The target is an adenylate cyclase from Ignavibacteriota, or possibly one domain of it: MEIERKYLIKDIPFEPDSYDKKEIIQCYLNPVQKGIERRVRKKGEKFYYTEKSFGDLIREEKEHEISKEEFENLLSEKINNPIYKTRYIIPFNNYTIELDIYQKQLSGLITADVEFNSLEESNQFNPPHWFGKEITYEKKYKNFILASLDKYSADY

The starting design is a 91-residue minibinder: GKEIWFSFKAKDKKGKTKYFAVNESGTEIRASESPEIPENGKPDFLESIDELKMEAYIELRENGVSSDEAVKIILKVLDKLEELIEEVLNQ

Predicted starting complex, target first:
Amino acid sequence: MEIERKYLIKDIPFEPDSYDKKEIIQCYLNPVQKGIERRVRKKGEKFYYTEKSFGDLIREEKEHEISKEEFENLLSEKINNPIYKTRYIIPFNNYTIELDIYQKQLSGLITADVEFNSLEESNQFNPPHWFGKEITYEKKYKNFILASLDKYSADY
Amino acid sequence: GKEIWFSFKAKDKKGKTKYFAVNESGTEIRASESPEIPENGKPDFLESIDELKMEAYIELRENGVSSDEAVKIILKVLDKLEELIEEVLNQ
Repeated sequence: MEIERKYLIKDIPFEPDSYDKKEIIQCYLNPVQKGIERRVRKKGEKFYYTEKSFGDLIREEKEHEISKEEFENLLSEKINNPIYKTRYIIPFNNYTIELDIYQKQLSGLITADVEFNSLEESNQFNPPHWFGKEITYEKKYKNFILASLDKYSADY
Repeated sequence: GKEIWFSFKAKDKKGKTKYFAVNESGTEIRASESPEIPENGKPDFLESIDELKMEAYIELRENGVSSDEAVKIILKVLDKLEELIEEVLNQ
């Protein structure tokens, strides 16, 4: 379930607004308990709070819906910057592409994620021609690092 | 066993040098006003590299290191940790 590959996108050769999308705001919060990652997220018109354990291959996660007011109050506990993005769900052959167009301080960053059911499927995947460099294992494109950037630039 | 600490320094927003160390397991980062390298003090273990990134970022920021410089330091530390792990696996 957790086999995925990630790519940078330079130019999108189609209109993404023709696909299902959601606006996402997410933010890491200062820890209150060792070993527990805290995060808030806006998805469309709903807001969520998540606690997730570090360390194991299987990480325990607890999530519940919160109010807009509670979301805004929890932002005062941020570690770094909120991430703003629009996520589009794009069918591609037997796969689903999650196309993320980042906004605000991360404007100019566009990524595509593809999930696979097996390593064999992942290894056989041929990216479409509009996918750029594969960044699956590049540390600088992980969410916590991206949240720590004050500004993304094309030469990152 | 004997642990290697990775020491590094960075300037805060006022240009003042702060000193940092992380152990080779990536479980601890320290900050100091002086360039001392810790030898045997291990307070607590962090659970993962992801927790190390978070704790390192928080500590660097609390010591006045800019966000951009904190990211540079963290990425260098992570590259070093990856190299050490690869050396062990290639034995």

At the site, the binder's first helix lies against target P31, F54, I79 and F144, with binder D50 forming a salt bridge to target R59. The preceding loop meets target K34, F54 and G55. The second helix runs past target S148 and I145 to K139, which pairs with binder D79 and E82. All structures and outcomes here are predictions, with no experimental affinity data behind them.

## Design 1

The pair S48N and E51D seems, in the prediction, to diminish affinity greatly. Binder N48 leaves target G55. The shorter D51 gains a salt bridge to target R59 but gives up the hydrogen bond to the target's G35 backbone, which may require glutamate's reach.

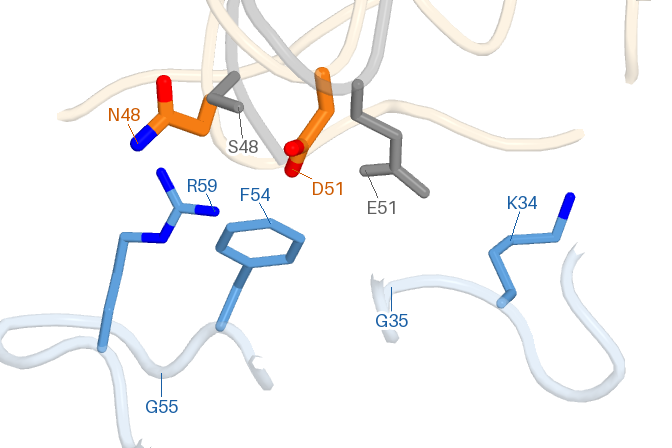
E51D and S48N, with old side chains gray and new ones orange, beside target G35, F54, G55 and R59 in blue. Only one of the repeated predictions is pictured each time, with dashes for its possible hydrogen bonds; the description keeps to bonds found in a majority of the models.

## Design 2

The binder bearing F45Y, D50Y, L75F and L78I is predicted to stick far worse than the incumbent, the best design so far. No reliable pose emerges. Tyrosine cannot reproduce binder D50's salt bridge to target R59, one possible cause among four.

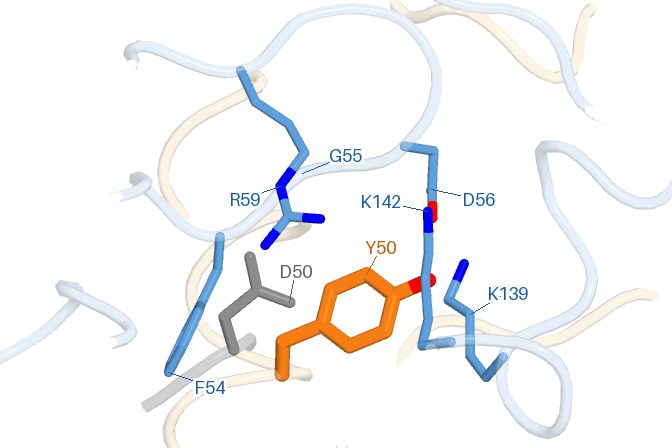
D50Y with target F54, R59 and K142.

## Design 3

What L46P and S48E do to computed binding is reduce it sharply. Binder S48 originally rests on target G55, while L46 has no steady partner. Proline may distort this loop, but the new placement is too uncertain to tell.

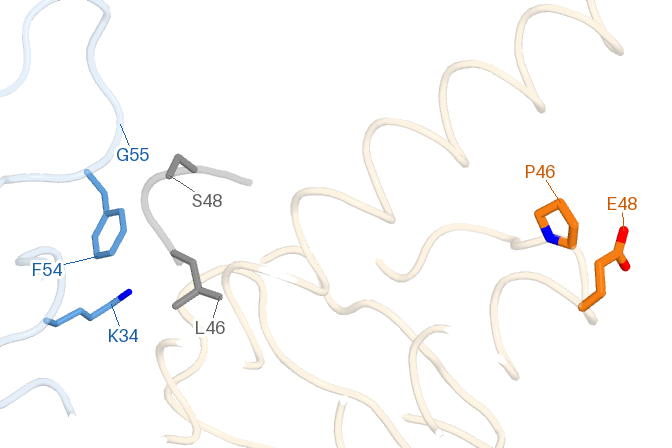
S48E and L46P, laid onto the earlier design's pose, with target K34, F54 and G55.

## Design 4

Together, E47K, E51Y, I58T and I74T appear to diminish predicted affinity greatly. The changes remove the glutamate that bonds to target G35 and put polar threonine where binder I58 covers target P31 and I79. Either could matter, though the new contacts remain unresolved.

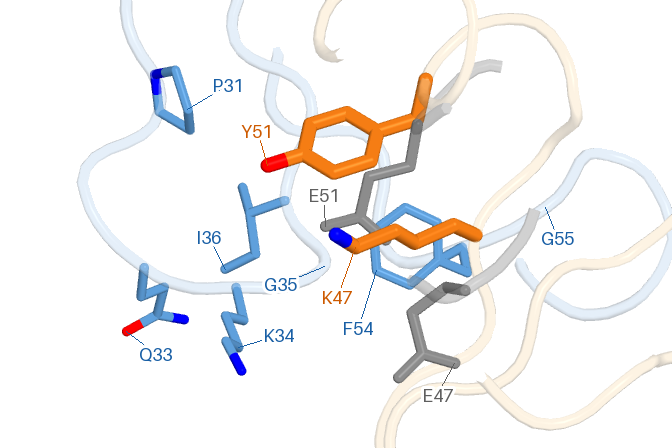
E51Y and E47K with target K34, G35 and F54.

## Design 5

With K53A and D68N, the binder is expected to stick better than the incumbent. Binder D68 sits near the like charge of target D150, whereas neutral N68 packs against it, plausibly relieving repulsion. Trimming binder K53 removes a positive charge near target K142, which now pairs with binder D50. Although binder E51 loses its hydrogen bond, both changes carry forward, their separate shares unknown.

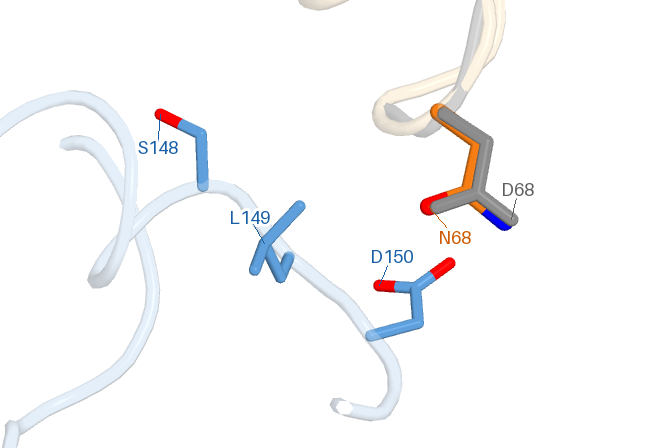
D68N with target S148, L149 and D150.

## Design 6

The effect of E47K, Y57F and V77A on modelled binding is a steep reduction. Binder F57 keeps the tyrosine's partners, and K47 and A77 make no lasting contact. The losses lie elsewhere: binder D44 leaves target K34, and binder S67 releases the target's S148 backbone.

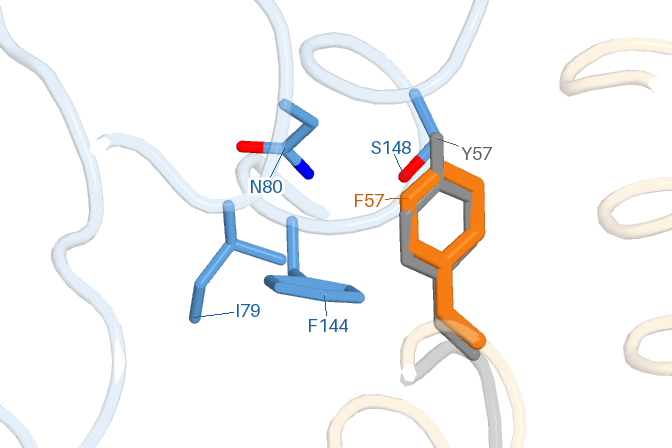
Y57F with target I79, N80, F144 and S148.

## Design 7

E47K with E86A seems to diminish computed affinity severely. Neither new side chain holds the target, yet the binder shifts, losing contact with target K34 and L149. Removing two acids and adding a base may disfavor this lysine-rich site.

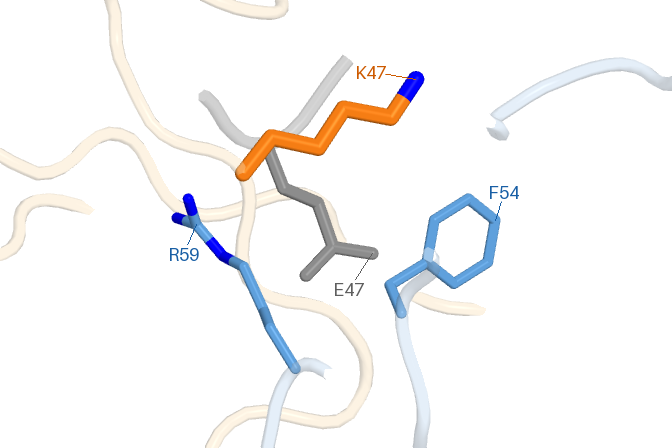
E47K with target F54 and R59.

## Design 8

The binder carrying F45D, E51D, A53L and E55A is predicted to hold far less well than the incumbent. Of the replaced residues, only E51 presses on the target, at F54; the others merely graze it. Without a dependable pose, the cause stays open.

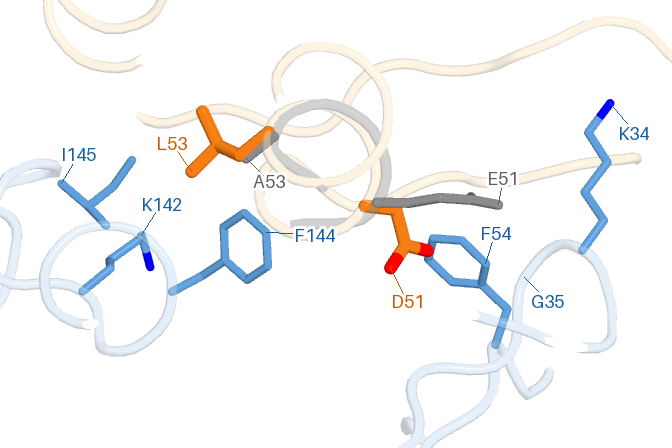
E51D and A53L with target G35, F54 and F144.

## Design 9

What F45L, E55D and I58L do to predicted binding is cut it heavily. Binder I58 fits against target P31 and I79, where leucine's different branching might sit poorly, but the variant cannot be placed with confidence.

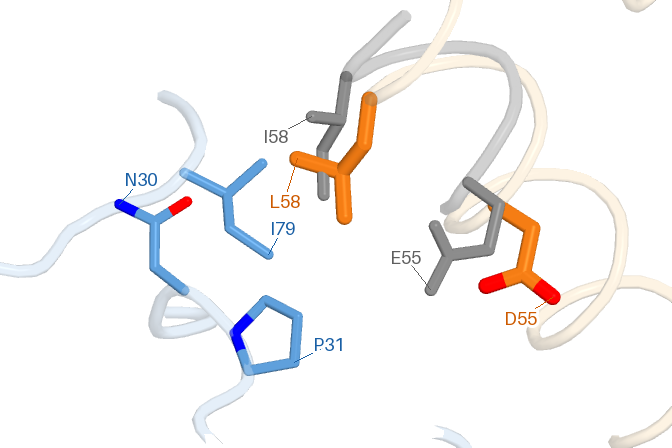
I58L and E55D with target N30, P31 and I79.

## Design 10

E51M, E55K, Y57M and V71H appear to diminish modelled affinity greatly. The binder gives up the ring lying against target I79 and F144 and brings a bulkier, polar group to the position facing target S148 and L149. Poorer packing is plausible, though no trustworthy pose shows it.

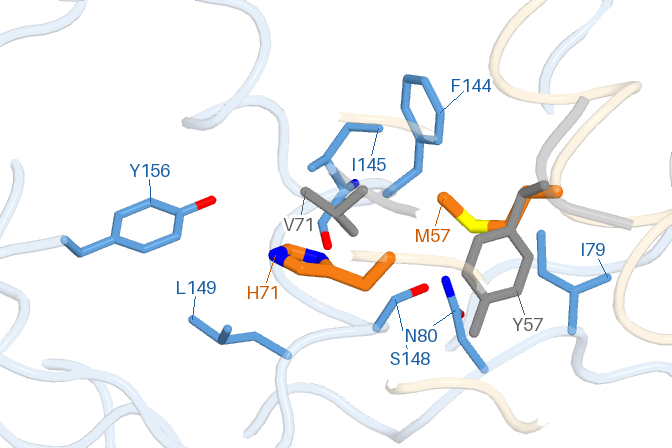
V71H and Y57M with target I79, F144, S148 and L149.

## Design 11

The binder bearing F45M, E51V, E55L and Y57F is expected to stick worse than the incumbent. Its V51 and L55 both touch target F54, but the pose moves and binder D50 loses target F54 and K142. Added hydrophobic contact apparently fails to compensate.

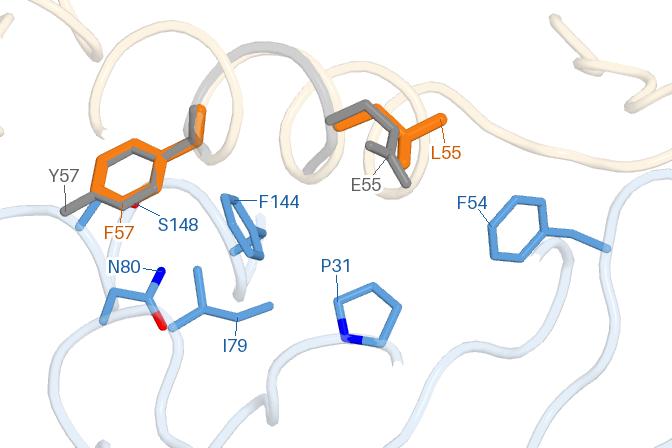
Y57F and E55L with target P31, F54, I79 and F144.

## Design 12

What T17D, I49E and S67G do to computed binding is improve it. Binder S67 bonds to the target's S148 backbone; G67 instead uses its own backbone to bond to target D150. Binder N68 gains a hydrogen bond to the target's K151 backbone, and binder E51 regains target G35. Glycine may permit a closer approach, though its effect is not isolated: binder E49 brushes target K139, while D17 has no steady partner. All three changes carry forward.

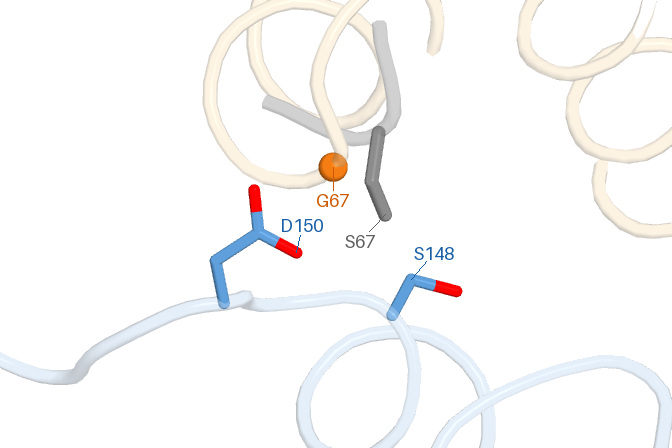
S67G with target S148 and D150.

## Design 13

E33D, E47K, Y57F and N90S seem to diminish predicted affinity. Among these positions only 57 engages the target, and its partners are unchanged. The cost may lie in the binder's loop, where D44 and S48 slip from target K34 and F54.

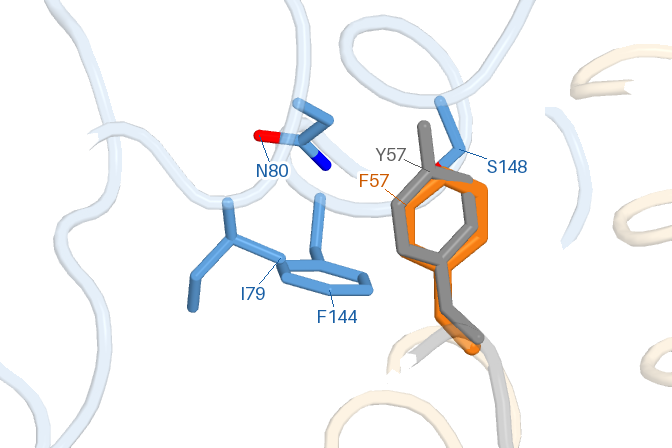
Y57F with target I79, N80, F144 and S148.

## Design 14

With D50Q, V71I, L78E and D79Y, the binder is modelled as sticking far worse than the incumbent. Its Q50 trades salt bridges with target R59 and K142 for a hydrogen bond to target D56, and its Y79 abandons target K139. Lost charge pairing is a likely cause, although the hydrogen bonds from binder G67 to target D150 and binder N68 to target K151 also disappear.

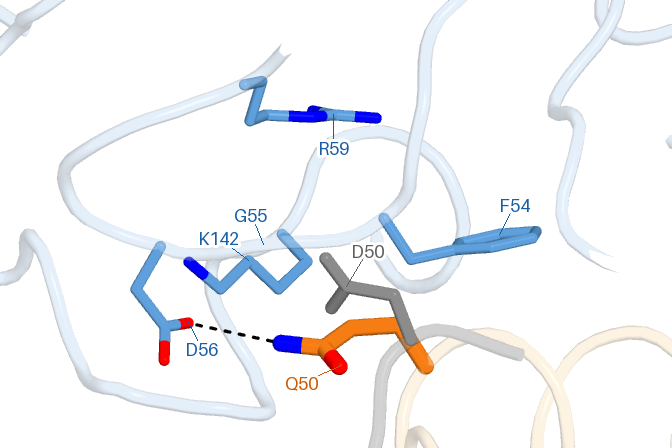
D50Q with target F54, D56, R59 and K142.

## Design 15

The effect of M54Q, A56L, I85M and N90S on predicted binding is to improve it. Binder Q54 keeps methionine's contacts with target I79 and F144 but drops P31 and F54, and the other three have no steady target contact. The contacts do not explain the gain. All four changes join the incumbent.

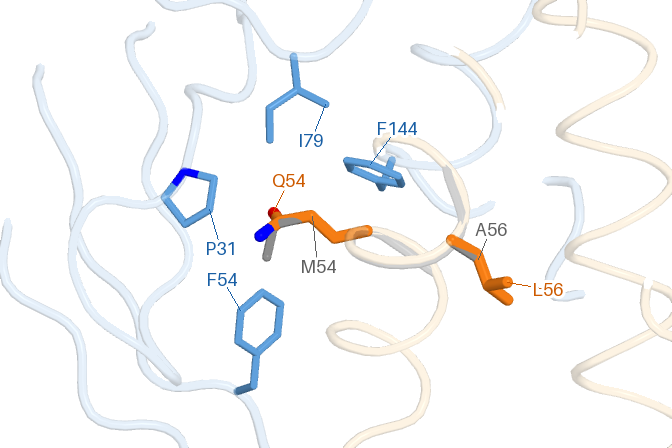
M54Q and A56L with target P31, F54, I79 and F144.

## Design 16

F45A, Y57F, G67N and L75F appear to diminish computed affinity greatly. Binder N67 still bonds to target D150, and binder F75 reaches target I145. However, binder N68 loses target K151, V71 loses target I145, and D50 loses target R59, suggesting that added bulk unsettles the fit.

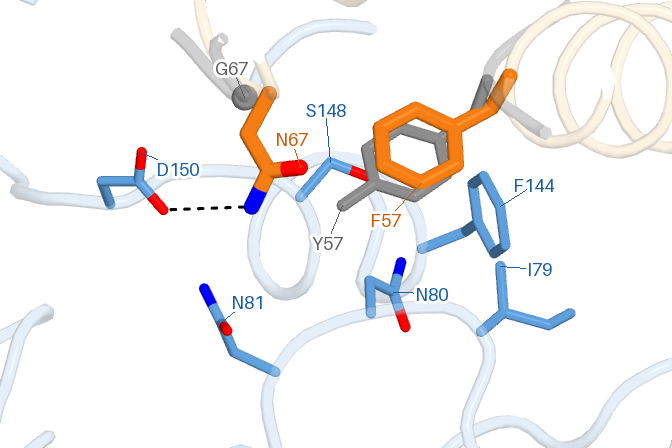
Y57F and G67N with target I79, F144, S148 and D150.

## Design 17

The binder bearing Y57F and E82D is predicted to stick about as well as the incumbent, which stays. Binder F57 retains the same packing, and D82 still pairs with target K139. The hydroxyl and the longer acid both look dispensable, so earlier losses involving Y57F probably owe more to its companions.

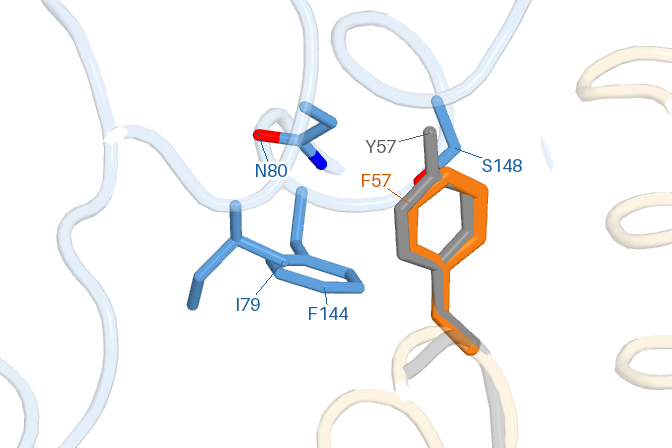
Y57F with target I79, N80, F144 and S148.

## Design 18

What Q54G and N68A do to modelled binding is reduce it sharply. Glycine forfeits packing on target I79, scarcely reaches target F144 and may loosen the helix. Alanine lacks the amide that bonds to the backbone of target D150 and K151. Either loss could be responsible.

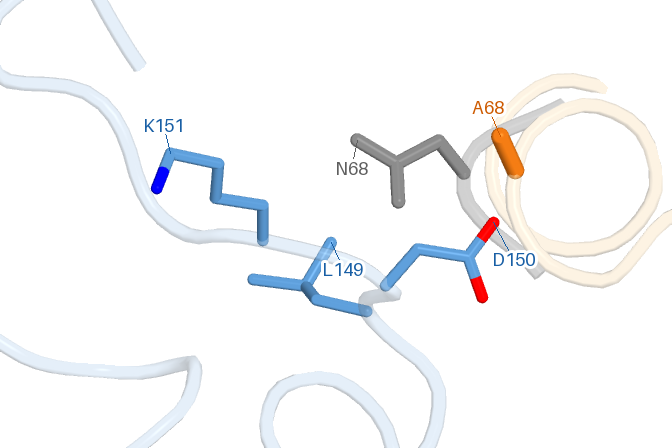
N68A with target L149, D150 and K151.

## The resulting binder

The best design overall is design 15, with T17D, I49E, K53A, M54Q, A56L, S67G, D68N, I85M and N90S. Its interface is confidently modelled, and it is predicted to bind far better than the start.

Its sequence is: GKEIWFSFKAKDKKGKDKYFAVNESGTEIRASESPEIPENGKPDFLESEDELAQELYIELRENGVSGNEAVKIILKVLDKLEELMEEVLSQ

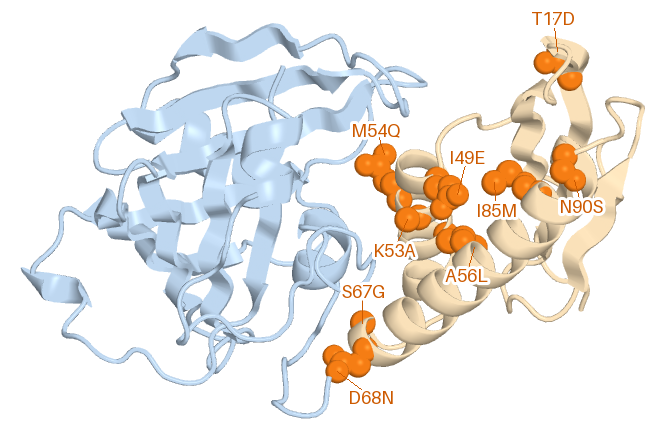
The whole final complex, with the target pale blue, the binder pale orange and side chains that differ from the start as orange spheres.

## What the target favors

The predictions favor acids facing the target's basic residues: binder D50 for target R59 and K142, and binder D79 with either acid at 82 for target K139. On the first helix they favor glutamate at 51, reaching the target's G35 backbone, and packing from Q54 and an aromatic ring at 57 against target I79 and F144. Binder I58 covers target P31 and I79.

On the second helix, the preferred arrangement is glycine at 67 and a neutral amide at 68, hydrogen bonding to the target loop at D150 and K151. Aliphatic binder residues V71, L75 and L78 follow, lying along target L149, S148, I145, K140 and K139.

The predictions disfavor designs that replace binder F45, D50 or E51, introduce lysine at 47, enlarge 67, 71 or 75, or strip down 54 and 68. An acid beside target D150 also looks best avoided. Since every change comes in company, each of these preferences remains an inference.